Tuning a nanobody against an Alteromonas plasmid stabilization protein

The starting design is a 115-residue nanobody that meets its target, a plasmid stabilization protein from Alteromonas, with its CDR1 and CDR2 loops and a stretch of framework. Every structure and outcome here is a computational prediction, and none comes from an assay.

Target sequence: MSNLTSYLLSKDAENDIREVVRYTLKNWGEKQVKLYRSALRNQFDKIGTNEVVCKYYSKTLPSVKFTIVKEHFIFYISPPNEKPIIIAVLHKSRDMVRHLSSRSKGTLY

Starting nanobody: QVQLQESGGGLVQAGGSLRLSCAASGSVSSDDIWTWYRQAPGKQREWVATMLSEDLIVYASSVEGRFTLSRDNAKNTVYLQMNSLKPEDTAVYYCNLSKNPSGYWGQGTQVTVSS

Predicted complex (target, then binder):
Amino acid sequence: MSNLTSYLLSKDAENDIREVVRYTLKNWGEKQVKLYRSALRNQFDKIGTNEVVCKYYSKTLPSVKFTIVKEHFIFYISPPNEKPIIIAVLHKSRDMVRHLSSRSKGTLY
Amino acid sequence: QVQLQESGGGLVQAGGSLRLSCAASGSVSSDDIWTWYRQAPGKQREWVATMLSEDLIVYASSVEGRFTLSRDNAKNTVYLQMNSLKPEDTAVYYCNLSKNPSGYWGQGTQVTVSS
Repeated sequence: MSNLTSYLLSKDAENDIREVVRYTLKNWGEKQVKLYRSALRNQFDKIGTNEVVCKYYSKTLPSVKFTIVKEHFIFYISPPNEKPIIIAVLHKSRDMVRHLSSRSKGTLY
Repeated sequence: QVQLQESGGGLVQAGGSLRLSCAASGSVSSDDIWTWYRQAPGKQREWVATMLSEDLIVYASSVEGRFTLSRDNAKNTVYLQMNSLKPEDTAVYYCNLSKNPSGYWGQGTQVTVSS
């Protein structure tokens, strides 16, 4: 495993990215997959170098930040002096409160 | 000012289980973030799991499904239940408490998984 990136991905975020790729490939083909992956990677890199304009998700989860790429929110946290951790990549139409909460409980599948 | 103490490490055979504890002395609030990291000899420190709240816990892919993070608010303690342990899990495990902008670290507890 390489730690060449300035950010980390949780398992859930990895799964989210795979779903974005799968959906994009099925509906729009390889060219759109490459463009979308590049856009995500670029935004992840900006998160890692603290170059994004972020918003805070909720007062009940004050450490959770988000930014947007195309039709998706990227949720992340920035522990002090540590690499930020991407925790979710969710489509804008999703109920984000319920979806994030179900992941915490989703480790109980 | 917070001090953290990890405990519960030890030697265990592959496939076994251990439960690590991280107890905080001092002020802890519900907004504080608990994280476990680990470091094997000669490797960079690796993120393991973070508790953002009782309802939102995130894991590294290397441990997901095998490790469970929980807490006891009455004792200001978090637990890392480690099941199905593998030799690759051998490391010193460090607890971190993030009280933005500051982070506090424990001294670590050794986990050794024999094959």

Numbering runs sequentially along each chain, with no antibody scheme. In CDR2, the binder's T50, L52 and V58 rest on the target's strand residues I77 and I87, while L56 reaches L61, L100 and S104. CDR1 lies along the target's loop at P62 and S63. From the framework, W47 covers the target's L8, S10 and I85, and R45 forms a salt bridge with the target's E82, which the binder's Y37 and W105 also touch. Each mutant is built on the running best and compared with it.

The first mutant is D31N in CDR1, where the aspartate rests against the target's P62. Per the model, binding moves upward, and this becomes the running best. The asparagine keeps the same contact. Shedding a negative charge beside a nonpolar ring may help, though the contacts alone don't explain the gain.

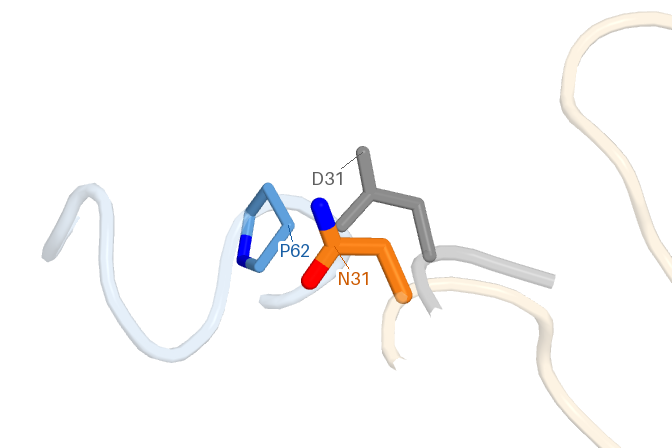
D31N beside the target's P62, with the old side chain in gray, the new one in orange and target residues in blue. In every panel, a dashed line is a polar contact in that particular model; the text follows the consensus of the predictions, so the two can differ.

L52F changes a CDR2 leucine that leans on the target's I77. The predicted effect on binding is strongly detrimental. The mutant has no reliable placement on the target, so there are no new contacts to read. Phenylalanine is still hydrophobic, which suggests that its broad, rigid ring is the problem.

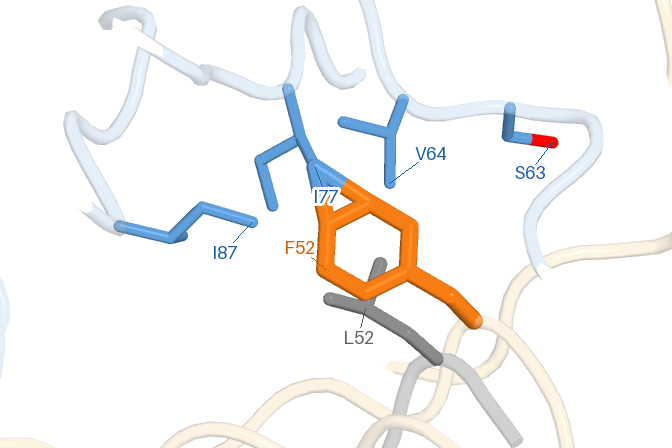
L52F with the target's S63, V64, I77 and I87.

L56A shortens a CDR2 leucine that touches the target's L61 and L100, and whose backbone hydrogen bonds to S104. The model reports severely impaired binding. Again, it cannot settle on a bound arrangement. Alanine retains the backbone, so the likely loss is the hydrophobic bulk that reaches the target's leucines.

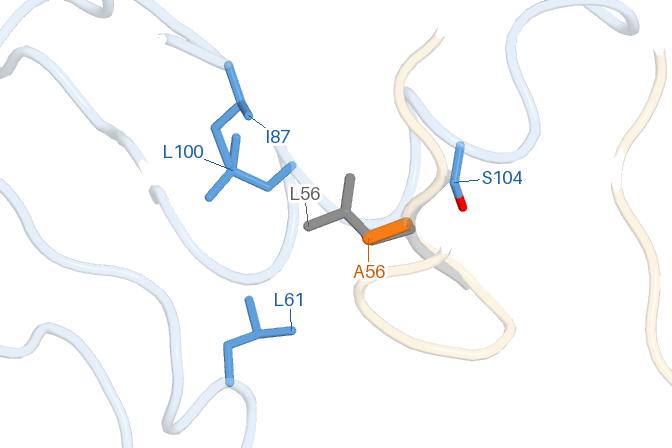
L56A, overlaid on the earlier design's pose, with the target's L61, I87, L100 and S104.

In CDR3, P101L replaces a proline that only grazes the target's P80. With it installed, the nanobody is expected to be an inferior binder. The leucine makes the same faint contact. Proline restricts the backbone, so the loop may lose some of its shape with nothing gained in return.

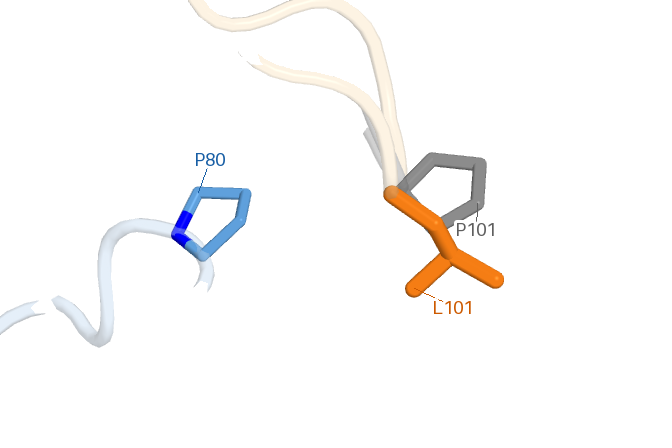
P101L near the target's P80.

Y59F removes the hydroxyl from a CDR2 tyrosine whose backbone hydrogen bonds to the backbone of the target's K11. Modelled binding moves neither up nor down, and the tyrosine stays. Phenylalanine makes the same bond, as one would expect when neither side chain takes part in it.

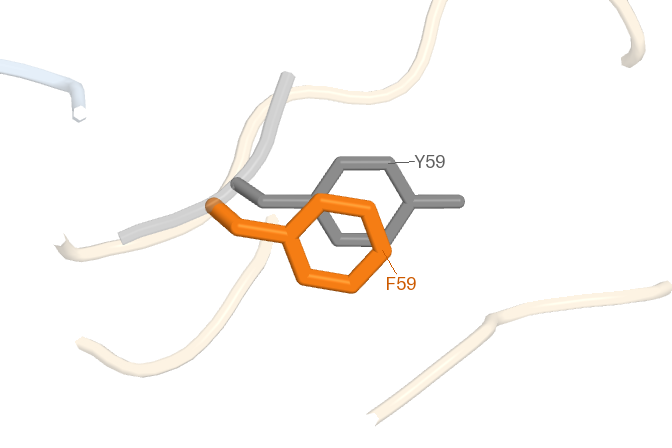
Y59F, with no target residue close enough to be drawn.

L52I rearranges the side chain that sits against the target's I77. The computed effect is favorable, and the replacement joins D31N in the running best. Isoleucine holds on to I77 and also reaches I87, while the binder's S98 gains contact with the target's P80. Branching closer to the backbone probably fits these strand residues better without adding volume.

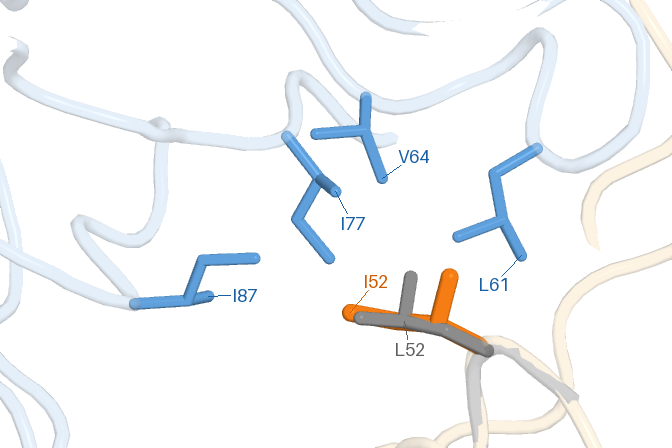
L52I among the target's L61, V64, I77 and I87.

D55G strips the side chain from a CDR2 aspartate that touches the target's K105 and makes a backbone hydrogen bond to S104. The model returns essentially unaltered binding, so the aspartate is kept. Glycine loses K105 but preserves the bond, suggesting that the side chain contributes little.

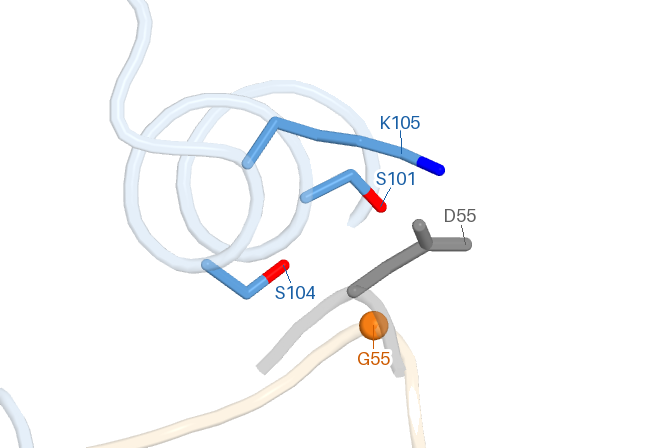
D55G with the target's S101, S104 and K105.

I52R puts arginine in place of the isoleucine lying on the target's I77 and I87. The result is predicted to be a far inferior binder. No dependable pose emerges. A long, charged side chain is probably hard to accommodate against nonpolar residues that offer it no partner.

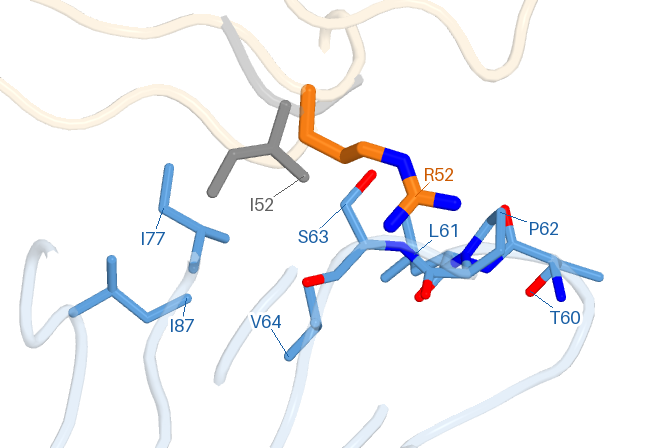
I52R, overlaid on the earlier design's pose, with the target's T60, L61, P62, S63, V64, I77 and I87.

E54K reverses the charge of a CDR2 glutamate that has no consistent contact with the target. Per the model, binding stays about level, and the running best is unchanged. The lysine brushes the target's S104 and L108, and the binder's L56 picks up contact with S104. The position seems too peripheral for its charge to matter much.

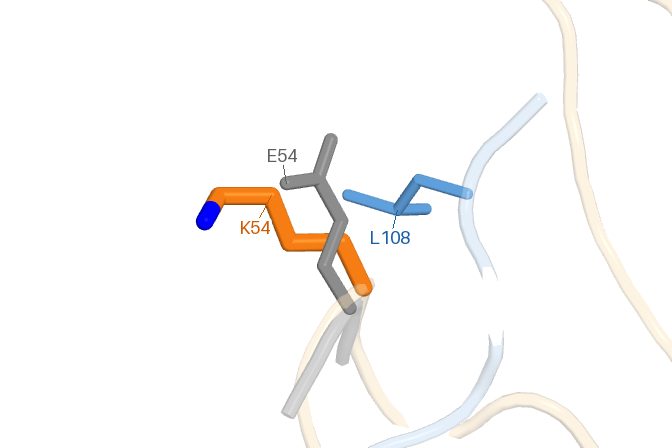
E54K near the target's L108.

The next mutant combines I52Y, E54F and S102K. Beforehand, I52 rests on the target's I77 and I87, E54 has no regular partner, and S102 in CDR3 skims the target's P80. The predicted effect is heavily detrimental. The binder shifts, with Y52 touching the target's V64, I77 and I87 and making a backbone hydrogen bond to S63, while F54 and K102 find no lasting contact. The binder's L56 gains the target's S101, but D55 loses its bond to S104. The tyrosine is a suspect, given L52F, but this mutant cannot separate the replacements.

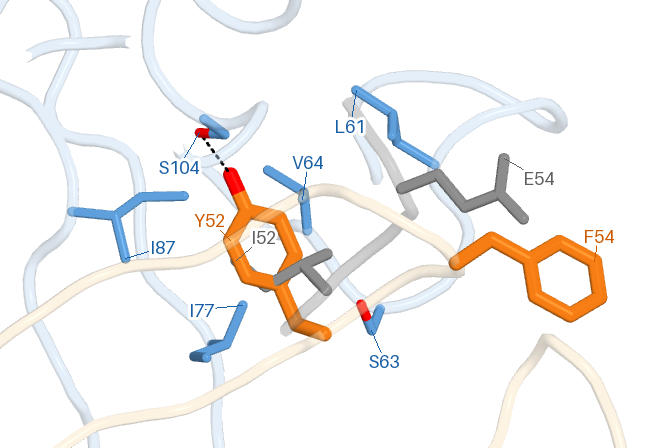
I52Y and E54F with the target's L61, S63, V64, I77, I87 and S104.

S102T adds a methyl group to the serine at the edge of the target's P80. The model gives much the same binding, and the serine remains. Threonine's contact is just as light, so the extra group apparently has little to press against.

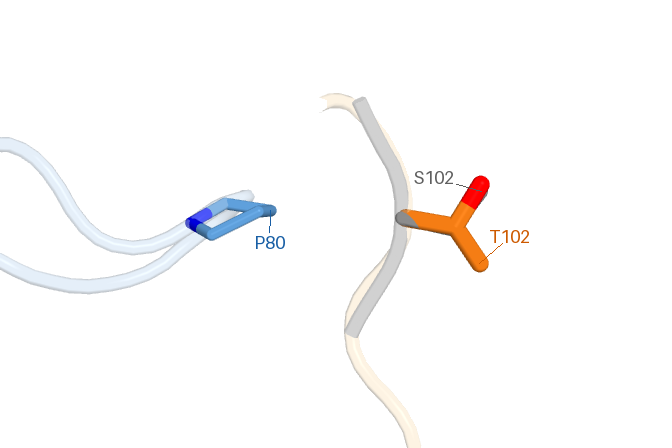
S102T near the target's P80.

I52Y now comes alone, replacing the isoleucine that spans the target's I77 and I87. The nanobody is expected to be a much poorer binder. The model finds no trustworthy pose. Tyrosine is therefore enough by itself to cause a large predicted loss. With phenylalanine and arginine faring similarly, the space appears to suit only a compact aliphatic residue.

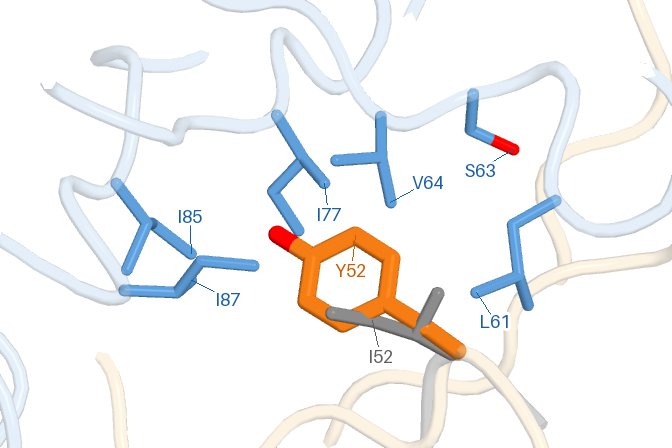
I52Y, overlaid on the earlier design's pose, with the target's L61, S63, V64, I77, I85 and I87.

S102L puts a larger, greasier residue where serine just meets the target's P80. Computed binding moves neither way, and the replacement is not kept. Leucine also only skims the proline, which suggests that this position lies mostly outside the interface.

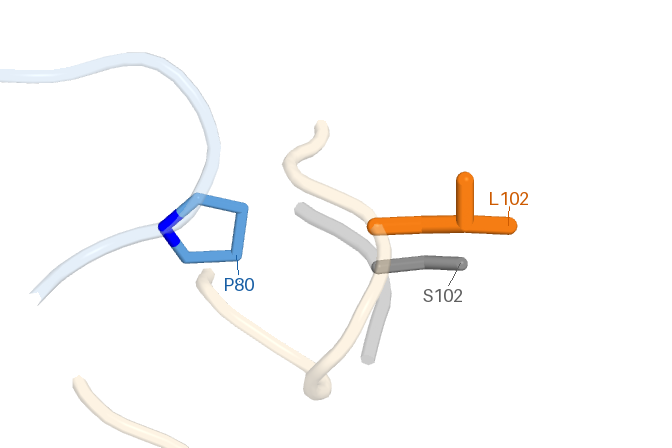
S102L near the target's P80.

T50L replaces a small CDR2 threonine set against the target's I77. The modelled effect is sharply detrimental. Leucine still touches I77, so the contacts don't account for the drop. The longer side chain may crowd the site, or threonine's hydroxyl and branching may support the binder's own structure.

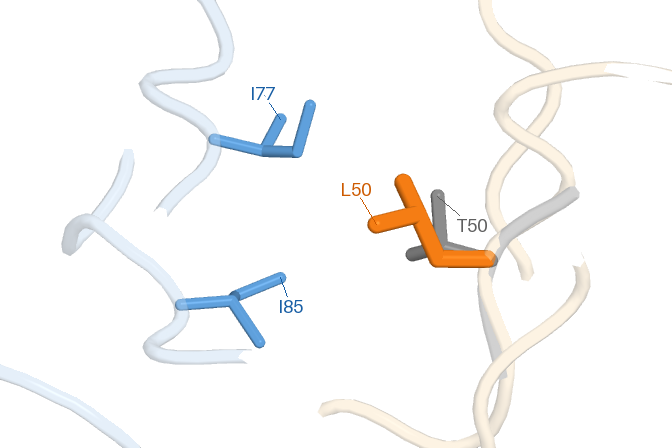
T50L with the target's I77 and I85.

I57Q swaps a CDR2 isoleucine in slight contact with the target's S104 for polar glutamine. The model shows no real change in binding, so isoleucine stays. Glutamine is equally marginal to S104, and the side chain here probably faces largely away from the target.

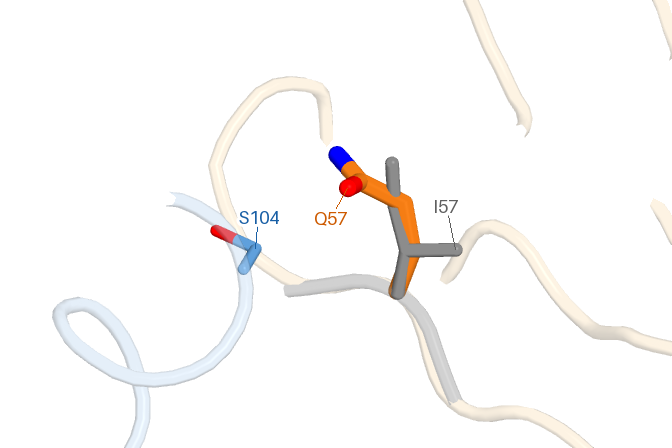
I57Q near the target's S104.

G103I adds a branched side chain to a CDR3 glycine that lightly touches the target's P80. The mutant is predicted to be an inferior binder. Isoleucine sits more firmly on P80, but the binder's S98 loses its contact with that residue. One contact seems to be traded for another, and the loop may also miss glycine's backbone freedom.

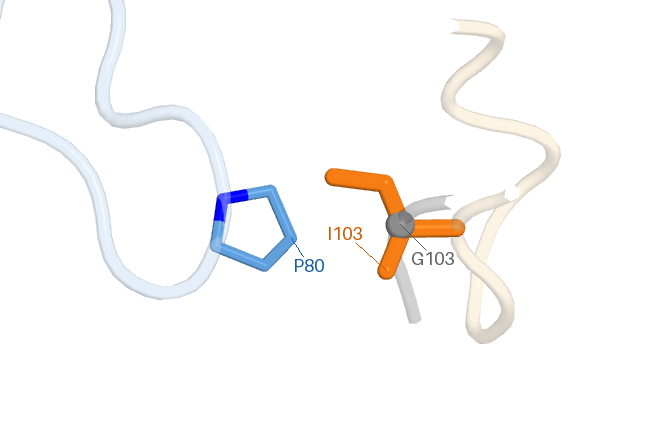
G103I beside the target's P80.

I33L, L56Y and S102A arrive together. In the running best, I33 in CDR1 touches the target's S63, L56 lies on L100 with a backbone hydrogen bond to S104, and S102 grazes P80. Per the model, binding moves upward, and all three are carried forward. L33 keeps S63 and adds the target's I77. Y56 retains its backbone bond and spreads across the target's L61, I87, L100, R103 and S104. A102 remains marginal, and the binder's N31 gains a backbone hydrogen bond to the target's S63. A ring covering more nonpolar surface would fit the lesson of L56A, but no replacement here is tested alone, so the credit belongs to the set.

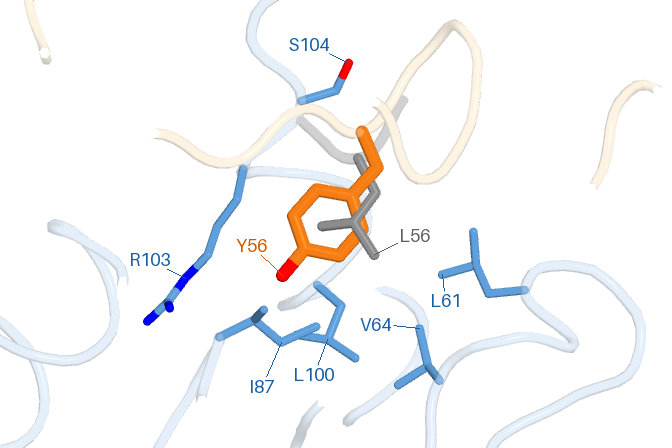
L56Y among the target's L61, V64, I87, L100, R103 and S104.

S53F enlarges a CDR2 serine that has only a glancing contact with the target's L61. The predicted effect is detrimental. Phenylalanine settles against L61, and the binder's V58 gains the target's S10, but Y56 loses L61 and N31 loses its bond to S63. The new ring likely competes with Y56 for the same leucine.

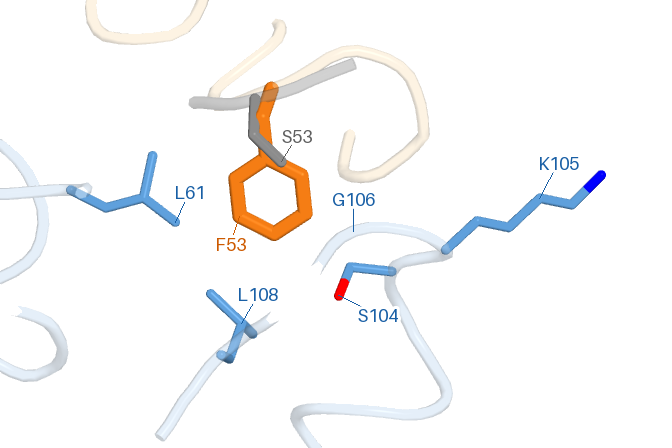
S53F with the target's L61, S104, K105, G106 and L108.

The best design overall carries D31N, I33L, L52I, L56Y and S102A. It is predicted to bind far better than the starting nanobody, and the model is confident in its interface.

Final nanobody: QVQLQESGGGLVQAGGSLRLSCAASGSVSSNDLWTWYRQAPGKQREWVATMISEDYIVYASSVEGRFTLSRDNAKNTVYLQMNSLKPEDTAVYYCNLSKNPAGYWGQGTQVTVSS

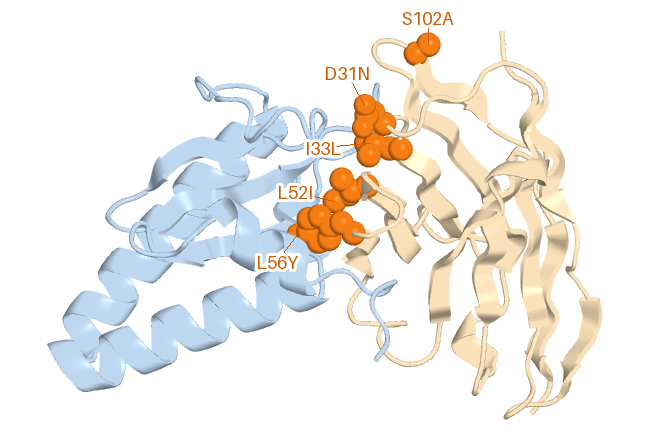
The whole final complex, with the target in pale blue, the binder in pale orange and the side chains that differ from the start as orange spheres.

The predictions favor a binder that closely fits the target's hydrophobic surface at I77 and I87 and extends toward L61 and L100. That means a compact aliphatic residue at binder position 52, with isoleucine the best of those tried, and threonine over leucine at 50. Position 56 appears to need hydrophobic bulk, and the best design has tyrosine there, together with leucine at 33. At 31, asparagine is preferred to aspartate beside the target's P62 and S63.

Around this core, the binder's W47 covers the target's L8, S10 and I85, V58 rests on I87, and R45 pairs with E82, though none of these is varied. Positions 55 and 59 hydrogen bond through their backbones and, like 54, 57 and 102, tolerate the single replacements tried. The predictions argue against rings or arginine at 52, alanine at 56, phenylalanine at 53, and bulky aliphatic residues in place of the binder's P101 and G103. On this target, a larger side chain that gains a contact can still lower predicted binding, as it does at 53 and 103, where a neighbor loses its hold.